# Shaping a minibinder for a DUF4232 protein

A phenylalanine sits on a strand of our target, the DUF4232 domain-containing protein of Williamsia sterculiae, in a site that also offers several arginines and a serine-bearing loop. We approach it with a 90-residue minibinder. Every structure and outcome here is computed, and none comes from a binding measurement.

Target sequence: MTACGSDTSSSSAAPTPVTETVTSTRPAAPDPSTEDSSGGTTATITTTGGDGERCSARDLTGRVRETPNNAAGTTSVELVFINTSGRTCTLHGFPGVSFVGDGNGTQIGAPARRTSGDNDQTITLRANERGTSTVQIAQARNYPDATCRPHQVDGFRVYPPNDTASLFIRYSSATGCESSDVSLLKVTALNG

Starting binder: QVLYTQDFDLSDDYDGRLIQLAPDEFDFVLMTKDGDQIPMLIGDAKTRAEAFRLAAERMKKYGIDLTVNDDNTITVRRGDEVRTFRYRPN

Computed backbone of the complex, before any changes:
């Protein structure tokens, strides 16, 4: 943030009773430790080069976009990650993905396995820009009911790459398996 | 595209975020203080007030008592404490 004076970015974290929209009420000077110029700055130690502007779950809103099924017995969907924050941030690698259900975020079954493939791409998202990852979903009916223990799902719990906080992305068109021995999900790395 | 967001301090354990994705498309996420998002199953909310009402029904499971008022405010009750927040009119 330039200018102290222009911290007029006007942030007021208004725990006060009325909050008008403010772009960034966080007391956030820019995140200086994030400059890719890297290194020369103060916070270089803990902020390794290349990580300072990583998108976190708080920066993102997730949605599903259905795609044609390309393989028998599976459905493919795209997870679309929209940068709904006021800062530019990056994504690199595979999101963590699990089904959840029961209206309360309970994980249903095993988390997604990563697909094979190159994951060296770093995606830079400016405000409102989008990145995507594809999830392949095997049909629960491919397994005996006693093996799968089919269960209704509400959608996905999704961890952005290298994040410990997660998003929920609504998607209830599939059936999950309660059994963690059955792997229904595969996920690709993020691309732009 | 995101047209705007607004965060709310709803309880000691949770924040809320109203998200406007298009003029008549809204979403609402509940977040832990560490930023972990909790599923809100608010179908196709067309207005801010509707998004709040749908989210409020889901939030009861999390101990959050949120009421939508007719004056573009919401009221959140936490035991004896009551907080009121204004939100942008539709």

Each trial alters the working design, meaning the best binder so far, and is judged against it. Substitutions are always in the binder, and the residues they contact belong to the target.

## Trial 1: R17->V and I42->M

R17, on the binder's second strand, hydrogen-bonds to the backbone of target R58, despite their like charges. Loop residue I42 grazes R170. The predicted effect on binding is a large reduction.

The variant finds no reliable pose. Valine cannot make arginine's side-chain hydrogen bond, a plausible cause, though I42->M may contribute.

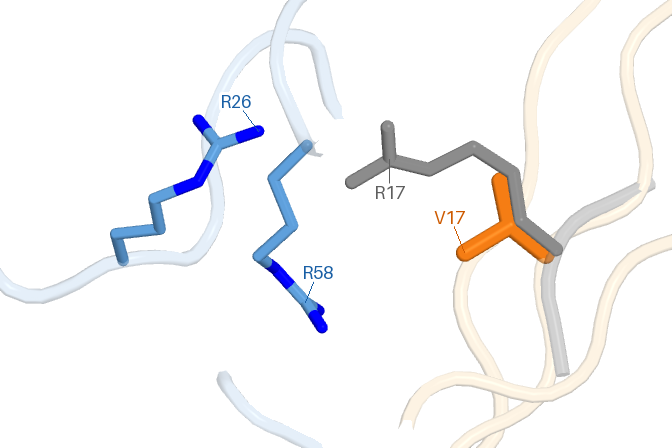
R17->V, overlaid on the earlier pose near target R26 and R58, with the old side chain gray, the new one orange and target residues blue. These views use one predicted model apiece and draw its polar contacts as dashes; a bond that most other predictions lack is treated as absent in the text.

## Trial 2: P39->G and K61->H

Both positions lie in loops: P39 rests against target F168, and K61 brushes G103. By the model's reckoning, the variant binds about as well as the working design.

G39 hardly reaches F168, H61 has no lasting contact, and the binder shifts, pulling L41 off D154 and F168. The contacts do not explain why these losses cost so little.

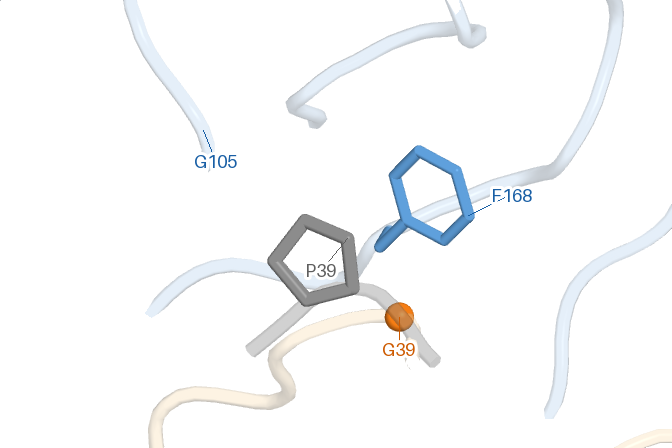
P39->G beside target G105 and F168.

## Trial 3: D36->E and L41->N

In a binder loop, D36 leans on target A165 and hydrogen-bonds to S166 and its backbone. Farther along, L41 lies against D154 and F168. The pair produces much tighter predicted binding, and both substitutions enter the working design.

E36 keeps the hydrogen bonds and now packs against S166. N41 hydrogen-bonds to R170 and lies against it, and in the shifted pose the backbone of binder G43 also bonds to R170. An amide probably suits this charged patch better than leucine, but we cannot divide the credit.

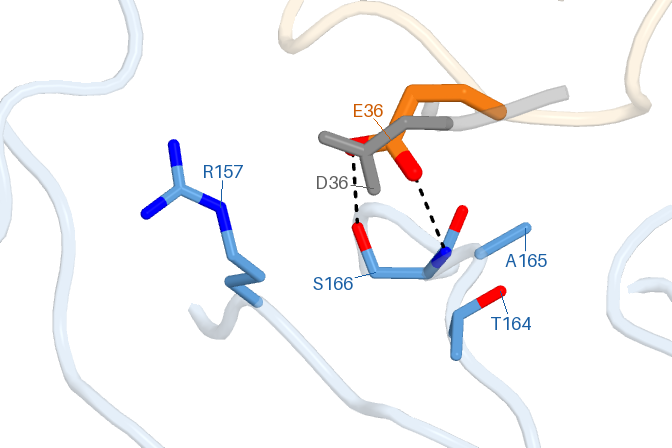
D36->E among target R157, T164, A165 and S166.

## Trial 4: A22->D and G43->Y

A22, on the second strand, has no consistent partner, while loop residue G43 makes its backbone bond to R170. The model reports severely impaired binding.

D22 forms a salt bridge with R63, and Y43 hydrogen-bonds to D154 and rests on R170. However, the backbone bond disappears, N41 no longer packs against R170, and binder V2 leaves T84. The bulky ring may displace the loop at a cost that new contacts cannot repay.

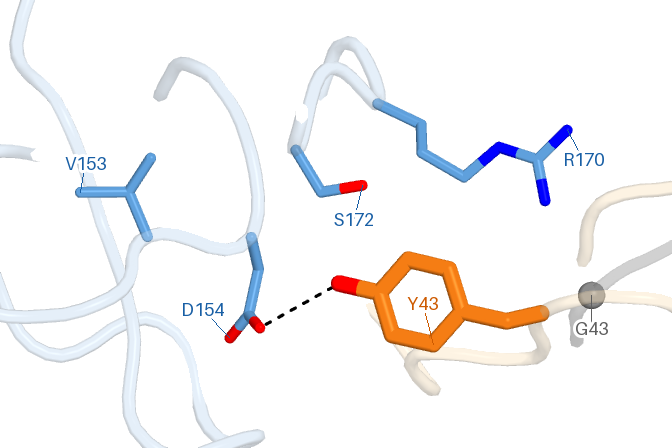
G43->Y with target V153, D154, R170 and S172.

## Trial 5: D34->N and G43->Y

Loop residue D34 lightly touches R58 and A165, and G43 again starts out bonded to R170. The variant's affinity is estimated to be far lower than that of the working design.

N34 only skims A165. Y43 again lies on R170, at the expense of the backbone bond and the packing of N41. The repeated pattern points to tyrosine, although it is never tested alone.

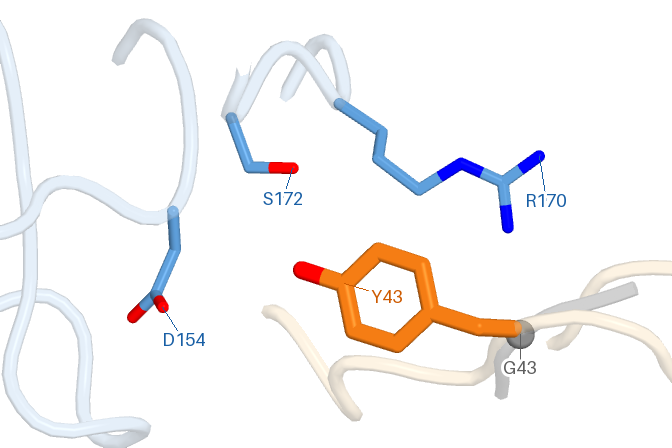
G43->Y near target D154, R170 and S172.

## Trial 6: L21->S, V29->Q and D34->N

L21, on the second strand, lies against R63. V29, on the third, has no regular contact, and D34 grazes R58 and A165. This form is predicted to grip the target more tightly, and all three substitutions are kept.

S21 adds a hydrogen bond to R63, Q29 just reaches F168, and N34 makes no steady contact. As the pose adjusts, binder R17 gains hydrogen bonds to T61 and the L60 backbone, and Q37 to the F168 backbone, while V2 and M31 lose packing. Serine can accept a hydrogen bond from arginine where leucine cannot, which may explain part of the gain.

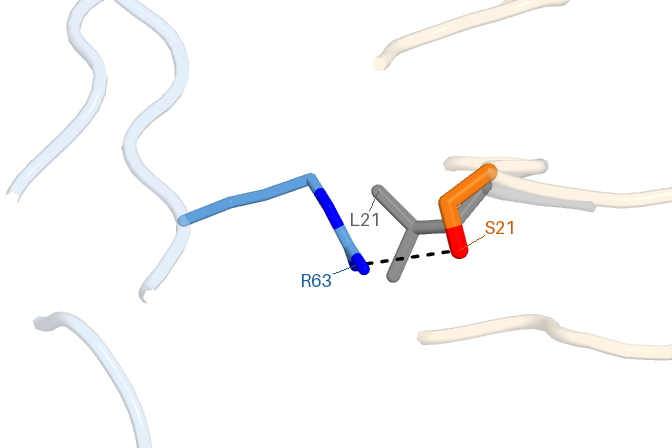
L21->S beside target R63, with the old binder overlaid on the new pose.

## Trial 7: Q29->R and E36->F

Q29 brushes F168, while E36 packs against and hydrogen-bonds to S166. The computed effect on binding is a steep reduction.

No dependable pose emerges. Phenylalanine cannot reproduce glutamate's hydrogen bonds, and R29 brings positive charge toward an arginine-rich site. Either could be responsible.

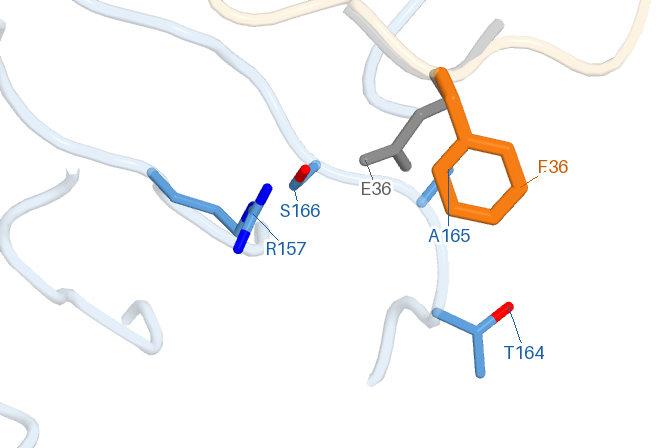
E36->F, overlaid on the earlier pose near target R157, T164, A165 and S166.

## Trial 8: Q1->E and F85->L

The terminal Q1 grazes R63 and R130, and F85, on the sixth strand, has no steady partner. The model rates the variant about as good a binder as the working design, which stays unchanged.

E1 remains marginal and L85 stays unengaged, although a shift costs N41 a hydrogen bond it had been making to the D154 backbone. Both positions seem peripheral.

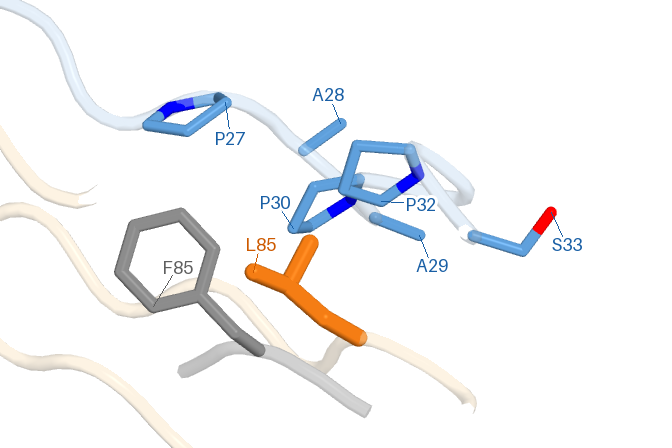
F85->L with target P27, A28, A29, P30, P32 and S33.

## Trial 9: P39->V and R86->M

P39 now nestles against V100, G105 and F168. R86, on the sixth strand, has no lasting target contact. Together the substitutions produce much looser modelled binding.

V39 touches the same residues and M86 remains unengaged. N41 loses its bond to D154, but it also did so in trial 8 with little effect, so the contacts do not explain the drop. Valine's branching may strain the loop, or R86 may matter within the binder.

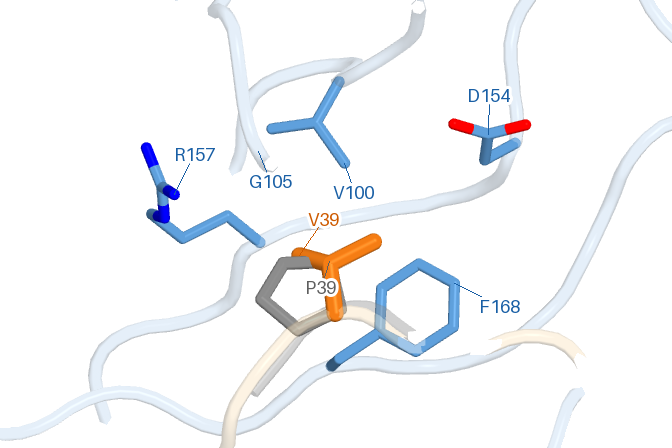
P39->V among target V100, G105, D154, R157 and F168, with the old binder overlaid on the new pose.

## Trial 10: Q29->I, G35->L and F85->L

Q29 skims F168, loop residue G35 lies just within reach of A57, R58, A165 and S166, and F85 has no regular partner. The prediction is sharply impaired binding.

The binder adopts a different pose, with I29 against F168 and L35 against A165, its backbone bonded to that of S166. Since F85->L was tolerated in trial 8, suspicion falls on the other two. Perhaps the loop needs glycine's flexibility.

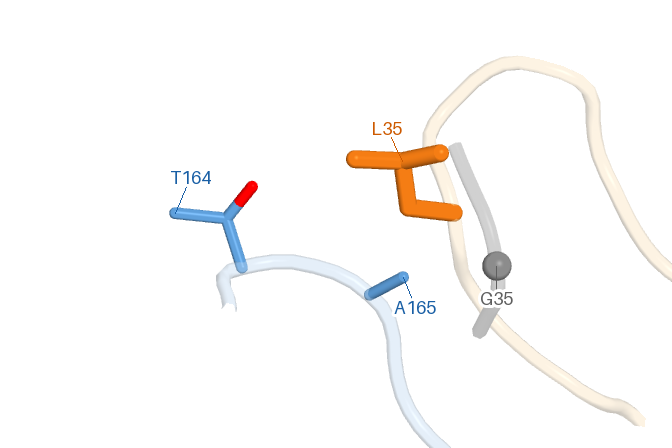
G35->L near target T164 and A165, with the old binder overlaid on the new pose.

## Trial 11: A22->D and E25->D

A22 has no consistent contact, while E25, on the third strand, forms a salt bridge with R63. The variant's affinity is estimated to be higher, and both substitutions are carried forward.

The shorter D25 pairs with R170 instead. Binder D27 now packs against that arginine, and D44 gives up its salt bridge to it. D22 finds no steady partner, though its charge may help at a distance. The acids probably fit the arginines better in this arrangement, and the result further implicates G43->Y in trial 4.

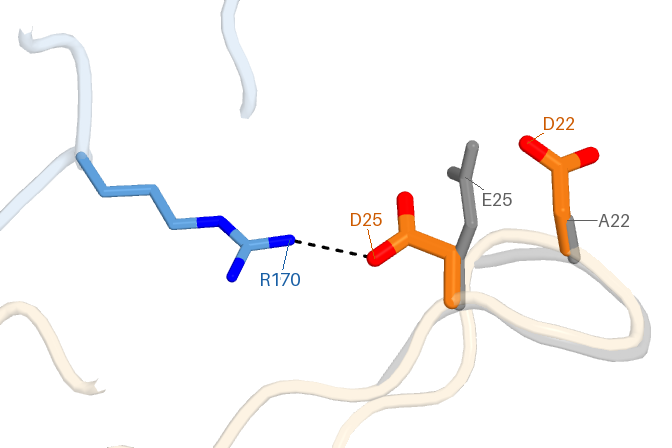
E25->D and A22->D with target R170, the old binder overlaid on the new pose.

## Trial 12: D27->R and F85->M

D27, on the third strand, forms salt bridges with R63 and R170. In the current pose, F85 rests on E20. This form is expected to grip the target far less tightly.

R27 hydrogen-bonds to the G62 backbone but presses its positive charge against R63. Its salt bridges are gone, as is that of D25, and M85 leaves E20. Charge reversal between arginines is the likeliest cause.

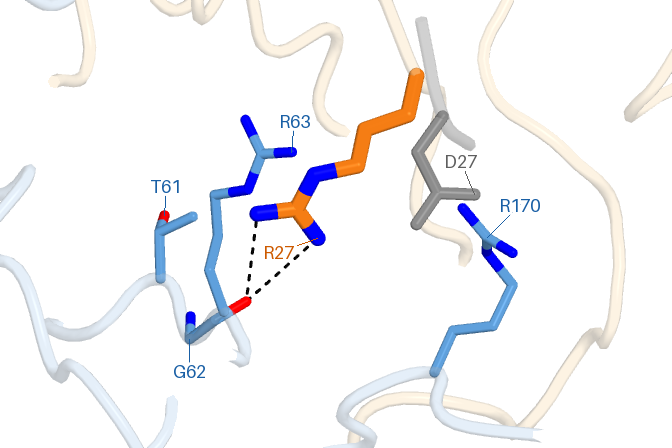
D27->R among target T61, G62, R63 and R170.

## Trial 13: Q6->Y and Q29->W

Q6, on the first strand, lies against target T21, and Q29 lightly touches F168. The predicted effect is a large loss of binding.

The model cannot place the variant reliably. Either ring may crowd the interface, and this is another large drop involving a replacement for Q29, always alongside other changes.

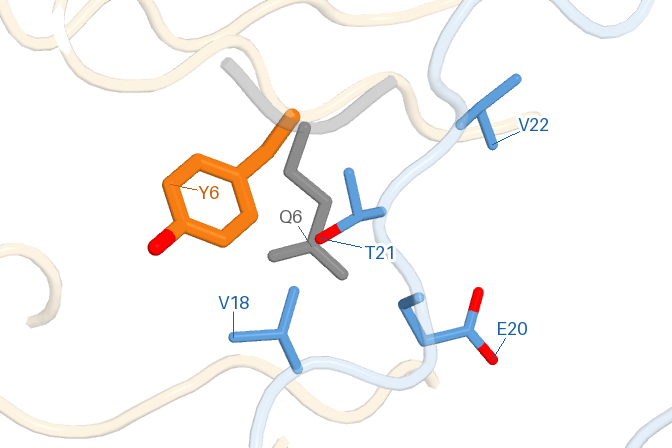
Q6->Y, overlaid on the earlier pose near target V18, E20, T21 and V22.

## Trial 14: P39->I and K61->N

P39 sits against V100, G105 and F168, and K61 now hydrogen-bonds to the G103 backbone. By the model's reckoning, the variant is a far weaker binder.

There is no trustworthy pose to inspect. Isoleucine, like valine, branches close to the backbone and may fit poorly where proline, and earlier glycine, were accepted. The shorter N61 might also fail to reach G103.

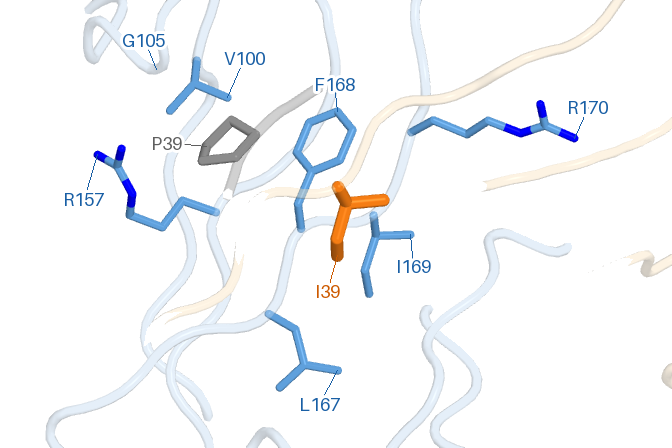
P39->I, overlaid on the earlier pose among target V100, G105, R157 and L167 to R170.

## Trial 15: D25->T, E36->S and R88->L

D25 pairs with R170, E36 holds S166, and loop residue R88 grazes V18. These substitutions produce looser predicted binding.

T25 and L88 make no lasting contact. S36 rests on A165 and bonds to the S166 backbone but not its side chain. Binder D27 stops packing on R170, R17 loses a bond to T84, and Q37 one to A57. Removing the two acids probably accounts for the decline.

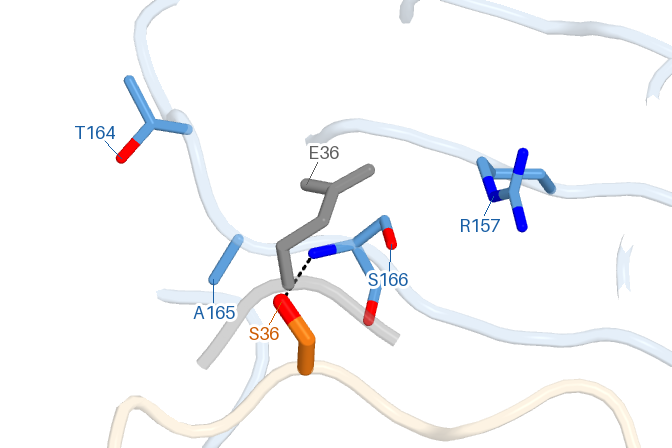
E36->S with target R157, T164, A165 and S166.

## Trial 16: F85->K and R88->V

F85 lies against E20, and R88 barely reaches V18. The model reports essentially unaltered binding, so the working design stands.

Neither new residue engages the target steadily, and lysine forms no salt bridge with E20. These edge contacts appear dispensable.

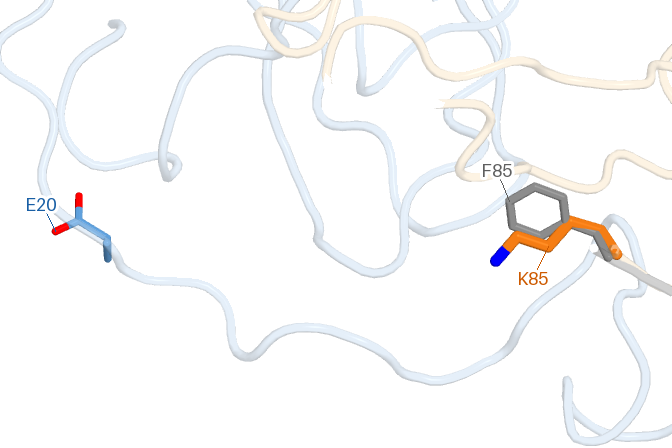
F85->K beside target E20.

## What the target wants

The best design comes from trial 11 and carries L21->S, A22->D, E25->D, V29->Q, D34->N, D36->E and L41->N. It is predicted to bind far better than the start, with a confidently modelled interface.

Final binder: QVLYTQDFDLSDDYDGRLIQSDPDDFDFQLMTKNGEQIPMNIGDAKTRAEAFRLAAERMKKYGIDLTVNDDNTITVRRGDEVRTFRYRPN

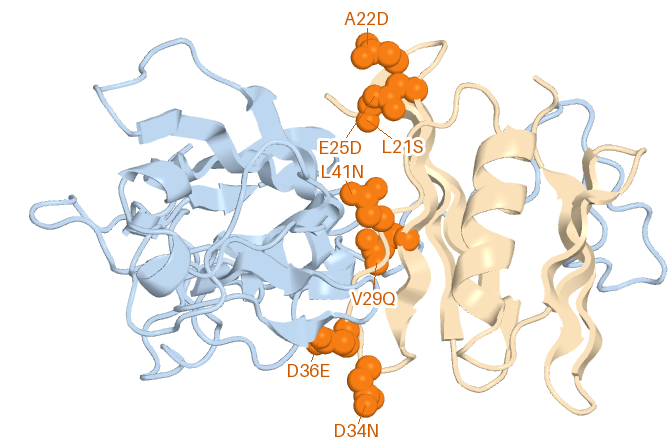
The final complex, with the target pale blue, the binder pale orange and side chains that differ from the start as orange spheres.

Because substitutions came in groups, preferences at single positions are inferences. The predictions favor acids and small polar groups facing the target's arginines: binder D27 between R63 and R170, D25 at R170, and S21 at R63. Binder D15 pairs with R58 and R17 hydrogen-bonds to T61, T84 and nearby backbone.

Along the binder's contact loop, they favor glutamate at 36 for target S166, compact proline at 39 against V100, G105 and F168, and an amide at 41 by D154. Binder Q37, never varied, bonds extensively to the target backbone, and glycine at 43 appears to let the binder backbone reach R170.

The predictions argue against positive charge at binder position 27, branched side chains at 39, tyrosine at 43, and probably added bulk at 29, 35 and 36. Positions 1, 85 and 88 look comparatively free to vary.